Variants of an antibody Fv against a yeast TPR protein

The starting design is an antibody Fv that sits on a mostly helical surface of the Saccharomyces cerevisiae TPR repeat-containing protein associated with Hsp90. All structures and binding effects here are computed, and none has been tested experimentally.

Target: SQFEKQKEQGNSLFKQGLYREAVHCYDQLITAQPQNPVGYSNKAMALIKLGEYTQAIQMCQQGLRYTSTAEHVAIRSKLQYRLELAQGAVGSVQIPVVEVDELPEGYDRS

Starting design: VH: QVQLVQSGAEVKKPGASVKVSCKGSGYNIRIQYMHWVRQAPGQRLEWIGEILPFIDSTKYNQKFKGRVTLTVDISASTAYMELSSLRSEDTAVYYCARFDFKTRSLIWGQGTLVTVSS VL: DVVMTQSPLSLPVTPGEPASISCRSSQSLVDSDGNNLLNWYLQKPGQSPQLLIYGASNRASGVPDRFSGSGSGTDFTLKISRVEAEDVGVYYCMQLGGISPTFGQGTKVEIK

The two are predicted to dock like this:
């Protein structure tokens, strides 16, 4: 189907490390089937690879709303995994040490 | 290591309500599903419902809809199951169980015996 | 909705001998990834259920290799190659493939 071909295209781009391009393909899945959690789940993983953790968390939130039936347990598990991964990463990327790296030794800061 | 510690046994009269607590440690209660299951004497395990605070989602077994309320106090890392209009057939051990996405399985608390007798 | 049927419901065994427990579901438990959403739990006397097998065939951490799970779709089997005294209790299969999780009736394994 068109949906499956788009998914396979996105997954191929993901395997090549072309994460932004993969996100575009996964956006088309969401547009085609907005109540199908697959697009949200795949997009969340690509966003995590891009370091865009806040957006990945939002995709997990949206995707989880469409796993209300037990038939979606596999996708529910993937969304929860990606949510935990993105939440953990947000805590670890809070403060870059830019000031120390750019200042020469002995610099007077007053 | 994840642990789920439930409140102690309760004895109730018919028509009353009971609220069982389940304190979790070692995981983020806000973003993981908590399930409730009971086992009446000599009967099979019976799913009561699930809650995920992250999306404000609760689902209930139709058998209990209208009598059960699931809540979570995120700051206390504690889930609650409240069952109202108790009947003698509600006598059971009530378990909380968190969903483990790695195994797609349940990890159980120690259980809380609720006895309903007149 | 998904009915889980275990057999036998009572299984007296002699220590050191094998045991086998069957579980059938009223519909396929295969998810979109091809995995079976079927778990086995052991409830020892006075204890809560403990995970033995997940995904039909994967042993949970710390579970001895004498326990094995097999099957796919609607038919599943738990085997204990050599039953030990500590294996007594009630064994449950549980499905996560339907609208709500459901459990088998349980199989009571006891030493005769």
């Amino acid at each position: 189907s068109q949906f499956e071909k788009q998914k396979e295209q996105g997954n191929s781009l993901f395997k090549q490390g072309l994460y932004r391009e993969a996100v575009h393909c996964y956006d088309q899945l969401i547009t085609a089937q907005p109540q199908n959690p697959v697009g949200y789940s795949n997009k969340a993983m690509a966003l995590i690879k891009l370091g865009e953790y806040t957006q990945a968390i939002q995709m997990c939130q949206q995707g989880l709303r469409y796993t209300s039936t037990a038939e979606h347990v596999a996708i529910r598990s993937k969304l929860q995994y990606r949510l935990e991964l993105a939440q953990g990463a947000v805590g670890s990327v809070q403060i870059p040490v830019v000031e120390v790296d750019e200042l020469p030794e002995g610099y007077d800061r007053s | 290591q994840v642990q789920l510690v439930q409140s102690g046994a309760e004895v109730k009269k018919p028509g009353a309500s009971v609220k069982v607590s389940c304190k979790g440690s070692g995981y983020n209660i806000r973003i993981q599903y908590m399930h409730w299951v009971r086992q009446a004497p000599g009967q099979r395990l019976e799913w009561i419902g699930e809650i995920l605070p992250f999306i404000d989602s609760t689902k209930y077994n139709q058998k209990f809809k209208g009598r059960v309320t699931l809540t979570v106090d995120i700051s206390a890392s504690t889930a609650y199951m409240e069952l109202s209009s108790l009947r003698s057939e509600d006598t059971a051990v009530y378990y909380c169980a968190r969903f483990d996405f790695k195994t797609r399985s349940l990890i159980w608390g120690q259980g809380t015996l609720v006895t309903v007798s007149s | 909705d998904v009915v889980m049927t275990q057999s036998p419901l009572s299984l007296p065994v002699t220590p050191g001998e094998p045991a086998s427990i069957s579980c059938r579901s009223s519909q396929s438990l295969v998810d979109s990834d091809g995995n079976n959403l079927l778990n086995w739990y052991l409830q020892k006397p006075g204890q809560s259920p403990q995970l033995l097998i997940y995904g039909a065939s994967n042993r949970a951490s710390g579970v001895p290799d004498r326990f094995s799970g097999s099957g796919s779709g609607t038919d599943f089997t738990l085997k204990i190659s050599r039953v030990e005294a500590e294996d007594v209790g009630v064994y449950y299969c549980m499905q996560l493939g339907g609208i709500s999780p459901t459990f088998g009736q349980g199989t009571k394994v006891e030493i005769k």

Numbering is sequential along each chain. Binder residues carry VH or VL, and all others belong to the target.

VH Phe54 covers Ile57, Gln61, Leu64 and Leu83, with VH Ile55 alongside. Arg76 forms a salt bridge with VH Glu50 and a hydrogen bond with VH Tyr33. VH Phe101 lies against Ser77, Gln80, Tyr81 and Glu84, while VL Leu37 meets Val73. Each step is compared with the parent, the best design so far.

Is the variant with VH p.Ile31Arg and VH p.Phe101Tyr predicted to bind more strongly? No, it appears comparable. VH Arg31 gains a salt bridge to Glu84 but loses the backbone hydrogen bond to Gln80, and VH Gln32 stops bonding to Glu84, so the changes may cancel. VH Tyr101 keeps the old ring's contacts.

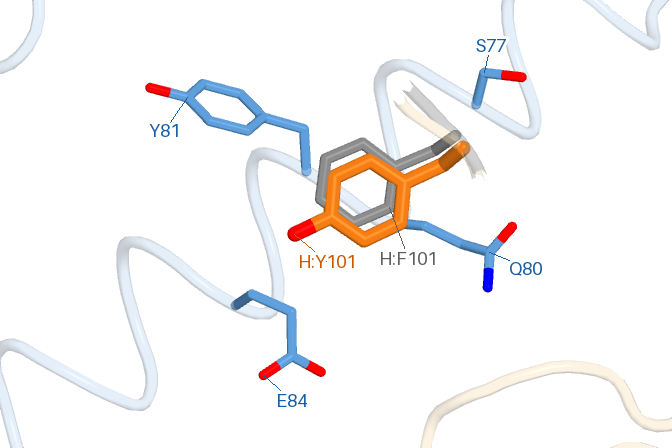
VH p.Phe101Tyr is shown by Ser77, Gln80, Tyr81 and Glu84, with the old side chain gray, the new orange and target residues blue. Here and below, any dashes link polar atoms that lie close in one sampled model; some don't hold up in repeat predictions, and the text doesn't count them.

Are VH p.Ile31Ser and VL p.Gly98Ile together positive, negative or null for predicted affinity? Null, most likely. VH Ser31 trades packing on Glu84 and Gln87 for hydrogen bonds, and VL Ile98 rests on Ala70. Lost contacts, including those of VH Arg104, may offset this.

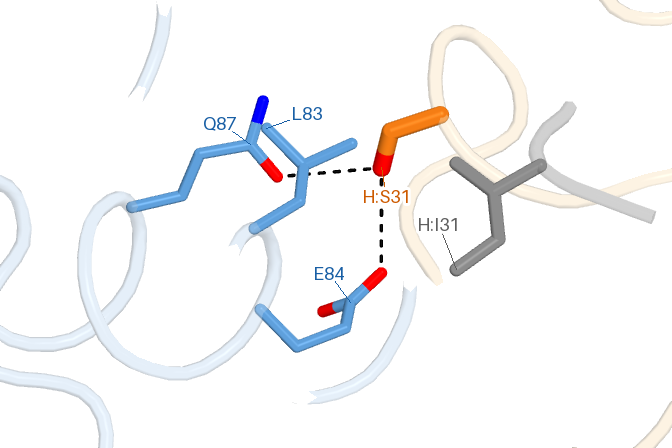
VH p.Ile31Ser is shown with Leu83, Glu84 and Gln87.

How would VH p.Tyr33Met with VH p.Phe54Glu change engagement? Predicted engagement weakens greatly. No reliable pose emerges, so the new contacts are unknown. Removing two packed rings and putting a charge by a largely nonpolar patch is a plausible cause.

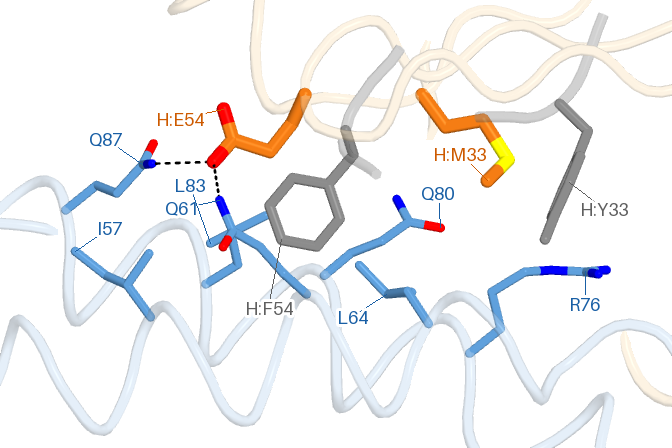
VH p.Tyr33Met and VH p.Phe54Glu appear with Ile57, Leu64, Arg76, Gln80 and Leu83.

Is VH p.Phe101Tyr with VL p.Gly97Phe likely to gain or lose affinity? A slight gain is predicted, and this becomes the parent. The pose shifts, and VH Tyr101 keeps the ring's packing while adding a hydrogen bond to Glu84, presumably through its hydroxyl. VL Phe97 only grazes Val73. Neither mutation can be credited alone.

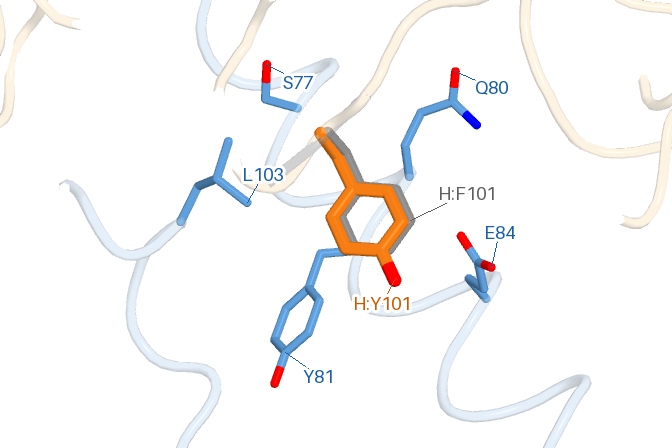
VH p.Phe101Tyr appears by Ser77, Gln80, Tyr81 and Glu84, with the old binder overlaid on the new pose.

Would dropping VH p.Lys102Arg mean missing a better binder? No, predicted binding is about the same. The arginine reaches Pro96 where lysine has no steady contact, but VH Ile55 loses a backbone hydrogen bond to Arg65.

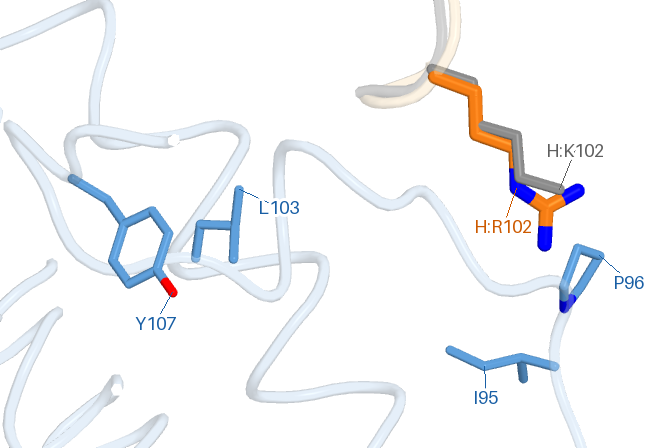
VH p.Lys102Arg is shown with Ile95, Pro96, Leu103 and Tyr107.

Do VH p.Phe54Leu and VL p.Asn35Asp disrupt association? No, modeled association is essentially unaffected. Of the ring's partners, VH Leu54 keeps only Gln61. A new salt bridge from VL Asp35 to Arg109 may compensate.

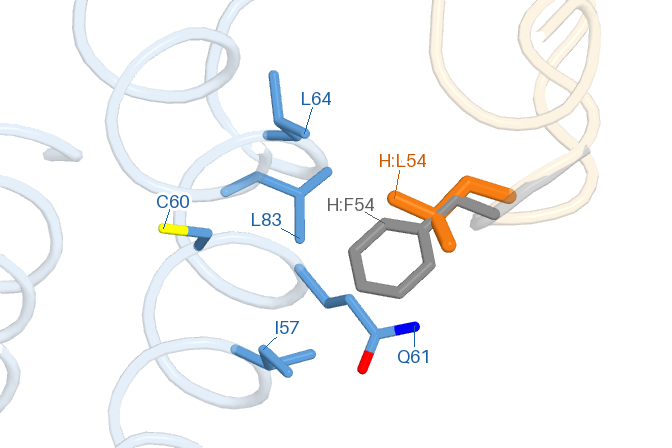
VH p.Phe54Leu is shown with Ile57, Gln61, Leu64 and Leu83.

Is the variant with VH p.Lys102Arg and VL p.Leu37Phe predicted to bind more strongly? Yes, slightly, and both mutations carry forward. VL Phe37 packs against Val73 and Ala74, where leucine only brushes Ala74. VH Arg102 has no steady contact and is neutral alone, so the larger ring on these small nonpolar residues probably supplies the gain.

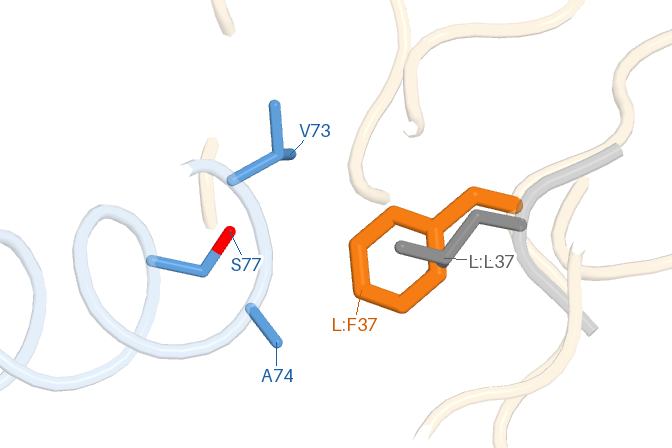
VL p.Leu37Phe is shown with Val73, Ala74 and Ser77.

Are VH p.Gln32His and VL p.Leu96Val together positive, negative or null for predicted affinity? Positive, most likely, and both join the parent. VH His32 bonds to Glu84 as glutamine does, and VL Val96 remains marginal at Val73. Some backbone hydrogen bonds disappear elsewhere, and the contacts do not explain the gain.

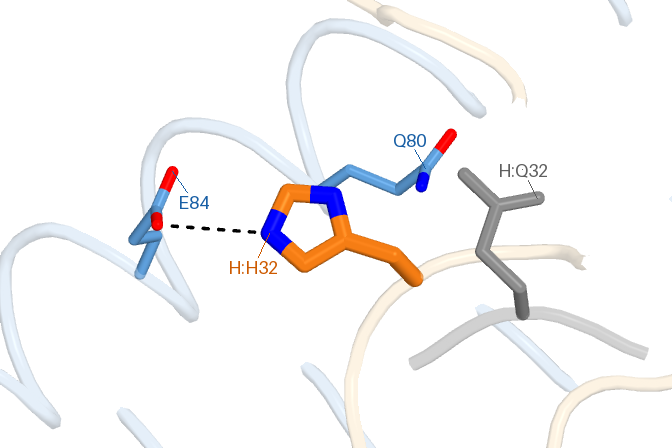
VH p.Gln32His is shown with Gln80 and Glu84.

How would VH p.Phe54Leu with VL p.Pro101Leu change engagement? Predicted engagement hardly changes. VH Leu54 holds Gln61 and Leu83 but gives up Ile57 and Leu64, while VL Leu101 makes no lasting contact. Added packing on Ala74 by VL Asp31 and VL Phe37 may balance the loss.

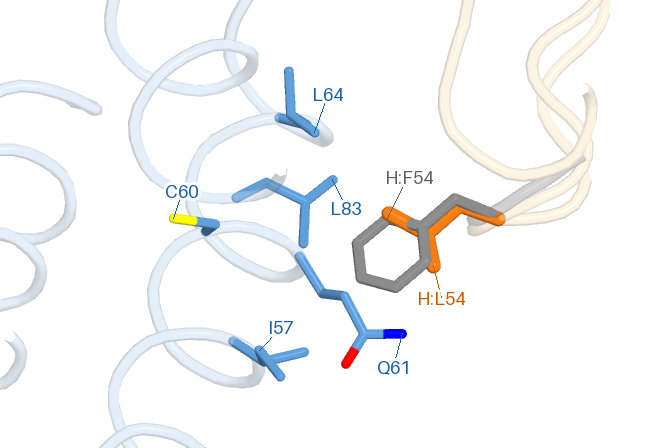
VH p.Phe54Leu appears beside Ile57, Gln61, Leu64 and Leu83.

Is VH p.Phe54Leu with VL p.Phe97Ser likely to gain or lose affinity? A loss is predicted. VH Leu54 again leaves Ile57 and Leu64, and VL Ser97 only skims Val73, against which the parent's ring now packs. Since VH Leu54 is tolerated in other pairings, losing the VL ring is the likelier cause.

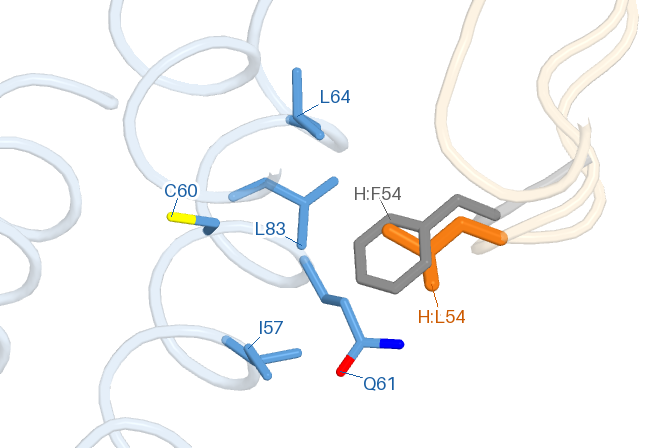
VH p.Phe54Leu is drawn with Ile57, Gln61, Leu64 and Leu83.

Would dropping the variant with VH p.Tyr33Trp and VH p.Phe54Tyr mean missing a better binder? No, it is expected to bind similarly. VH Trp33 still covers Arg76 and Gln80, without the hydrogen bond, and VH Tyr54 retains Gln61 and Leu83. These rings may preserve enough packing.

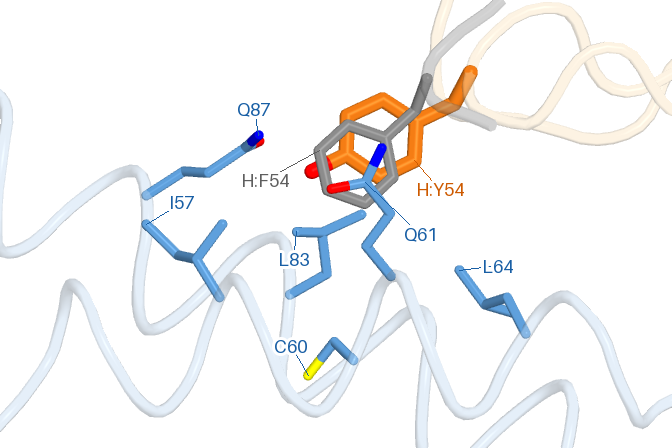
VH p.Phe54Tyr is shown with Ile57, Gln61, Leu64 and Leu83.

Does VL p.Pro101Tyr disrupt association? No, predicted association holds. Proline has no steady contact and tyrosine scarcely reaches Arg76, which loses its hydrogen bond to VH Tyr33. VH Arg104 picks up contacts with Val73, perhaps evening the balance.

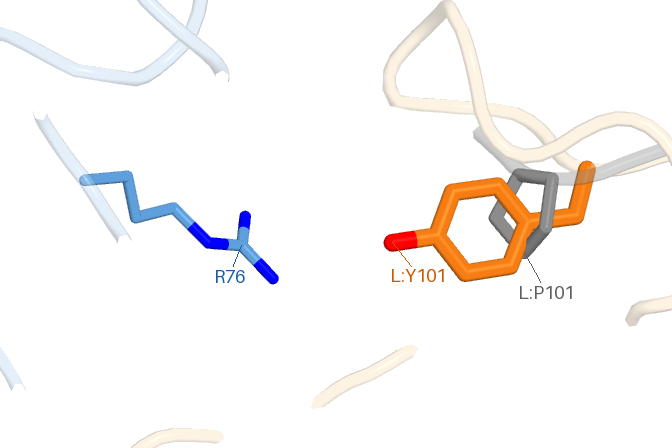
VL p.Pro101Tyr is shown with Arg76.

Is the variant with VH p.Phe54Trp and VH p.Arg102Ile predicted to bind more strongly? No, it is predicted to bind far more weakly. VH Trp54 loses Leu64, VH Ile102 gains Val98, and VH Arg104 leaves Ala74 and Ser77. The bulkier ring may fit poorly or the lost charge may matter, but this step cannot separate them.

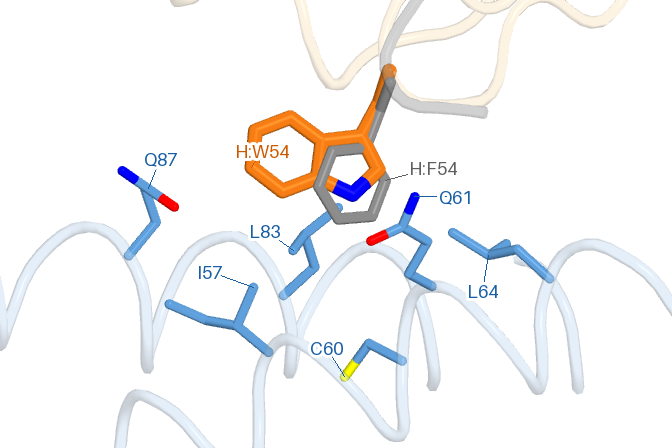
VH p.Phe54Trp is shown with Ile57, Gln61, Leu64 and Leu83.

Is VH p.Tyr33Thr positive, negative or null for predicted affinity? Negative, most likely. Threonine hydrogen-bonds to Gln80 but loses the bond to Arg76 and the packing on both residues. It is probably too short to cover these long side chains.

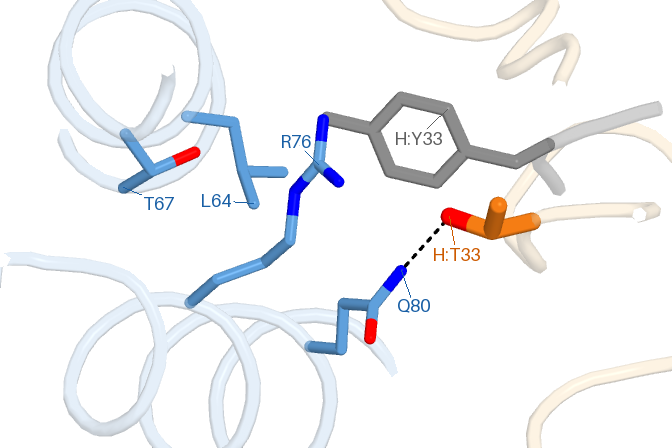
VH p.Tyr33Thr is shown with Leu64, Thr67, Arg76 and Gln80.

How would VH p.Glu50Asp with VH p.Phe99His change engagement? Modeled engagement weakens greatly. VH Asp50 keeps the charge but, one carbon shorter, loses the Arg76 salt bridge. VH His99 is peripheral, like the phenylalanine it replaces. The broken bridge is the likelier cause, though neither mutation is tested alone.

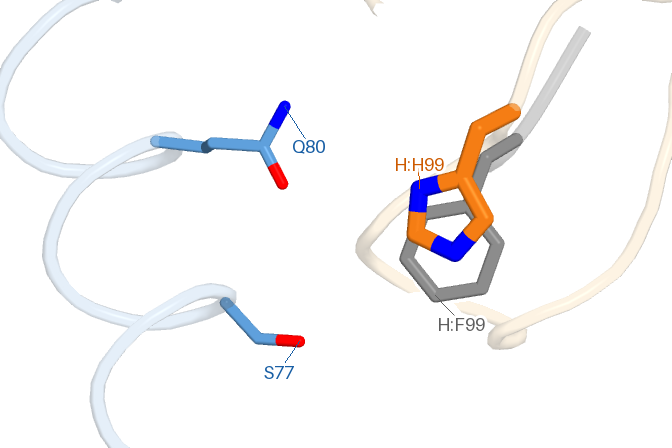
VH p.Phe99His is shown with Ser77 and Gln80.

Is VH p.Ile55Gln likely to gain or lose affinity? It is expected to lose affinity. Glutamine bonds to the Gln61 backbone but gives up Arg65, and VH Phe54 slips off Leu64. A polar amide seems a poor substitute for branched, nonpolar packing here.

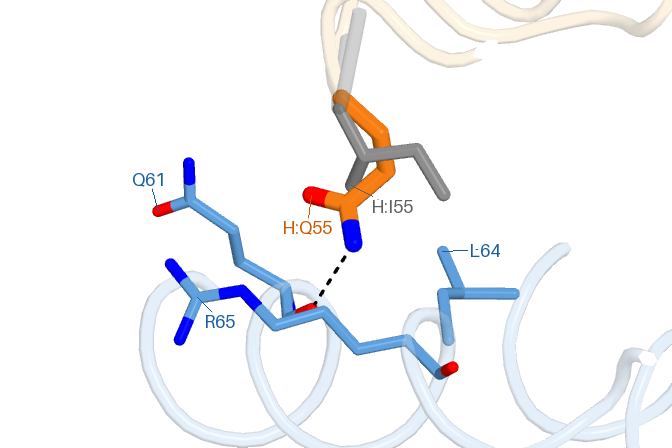
VH p.Ile55Gln is shown with Gln61, Leu64 and Arg65.

Would dropping VH p.Arg104Asn mean missing a better binder? Yes, predicted binding improves, and it is kept. Asparagine preserves the Ser77 hydrogen bond, VL Phe37 takes over packing on Ala74, and VH Tyr33 loses its bond to Arg76. A short, neutral side chain may better suit a helix bearing the positive Arg76 and Lys78.

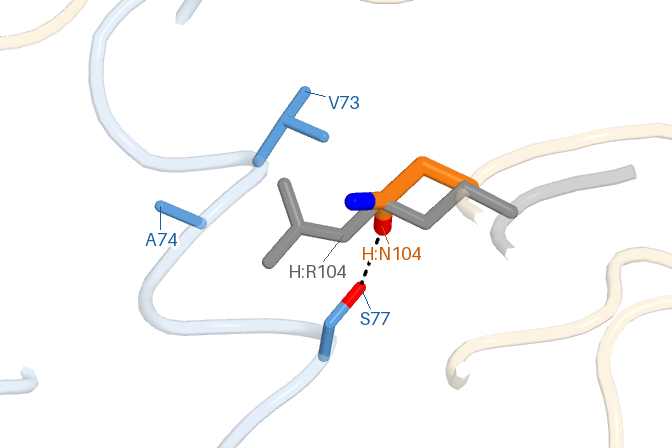
VH p.Arg104Asn is shown with Val73, Ala74 and Ser77.

This last variant is the best overall, and is predicted to bind far better than the start. It carries p.Gln32His, p.Phe101Tyr, p.Lys102Arg and p.Arg104Asn in VH, and p.Leu37Phe, p.Leu96Val and p.Gly97Phe in VL.

Final design: VH: QVQLVQSGAEVKKPGASVKVSCKGSGYNIRIHYMHWVRQAPGQRLEWIGEILPFIDSTKYNQKFKGRVTLTVDISASTAYMELSSLRSEDTAVYYCARFDYRTNSLIWGQGTLVTVSS VL: DVVMTQSPLSLPVTPGEPASISCRSSQSLVDSDGNNFLNWYLQKPGQSPQLLIYGASNRASGVPDRFSGSGSGTDFTLKISRVEAEDVGVYYCMQVFGISPTFGQGTKVEIK

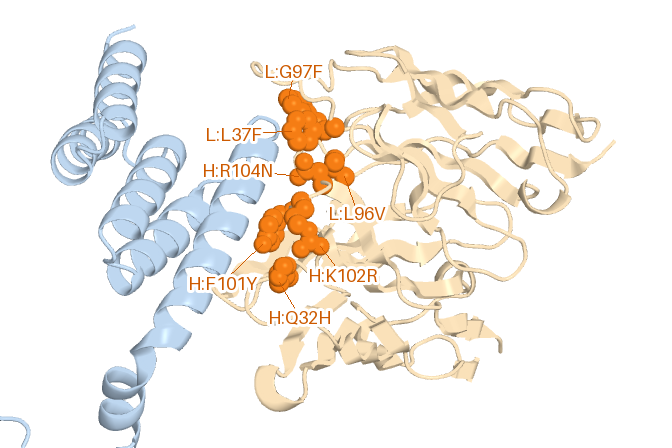
The final complex shows the target in pale blue and the binder in pale orange, with side chains that differ from the start as orange spheres.

Against this target, the predictions favor nonpolar packing around Leu64 and Leu83, supplied by VH Phe54 and VH Ile55, although leucine or tyrosine at VH 54 is tolerated in some pairings. At Arg76 they favor an acid with the reach of VH Glu50 and an aromatic ring at VH 33, whose packing seems to matter more than its hydrogen bond. They also favor VH Tyr101 packing against and bonding to Glu84, a small neutral partner for Ser77 at VH 104, and rings near Val73 at VL 37 and probably VL 97.

They disfavor threonine at VH 33 and glutamine at VH 55. On the less certain evidence of paired mutations, they also argue against glutamate or tryptophan at VH 54, methionine at VH 33, isoleucine at VH 102, serine at VL 97 and a shortened acid at VH 50.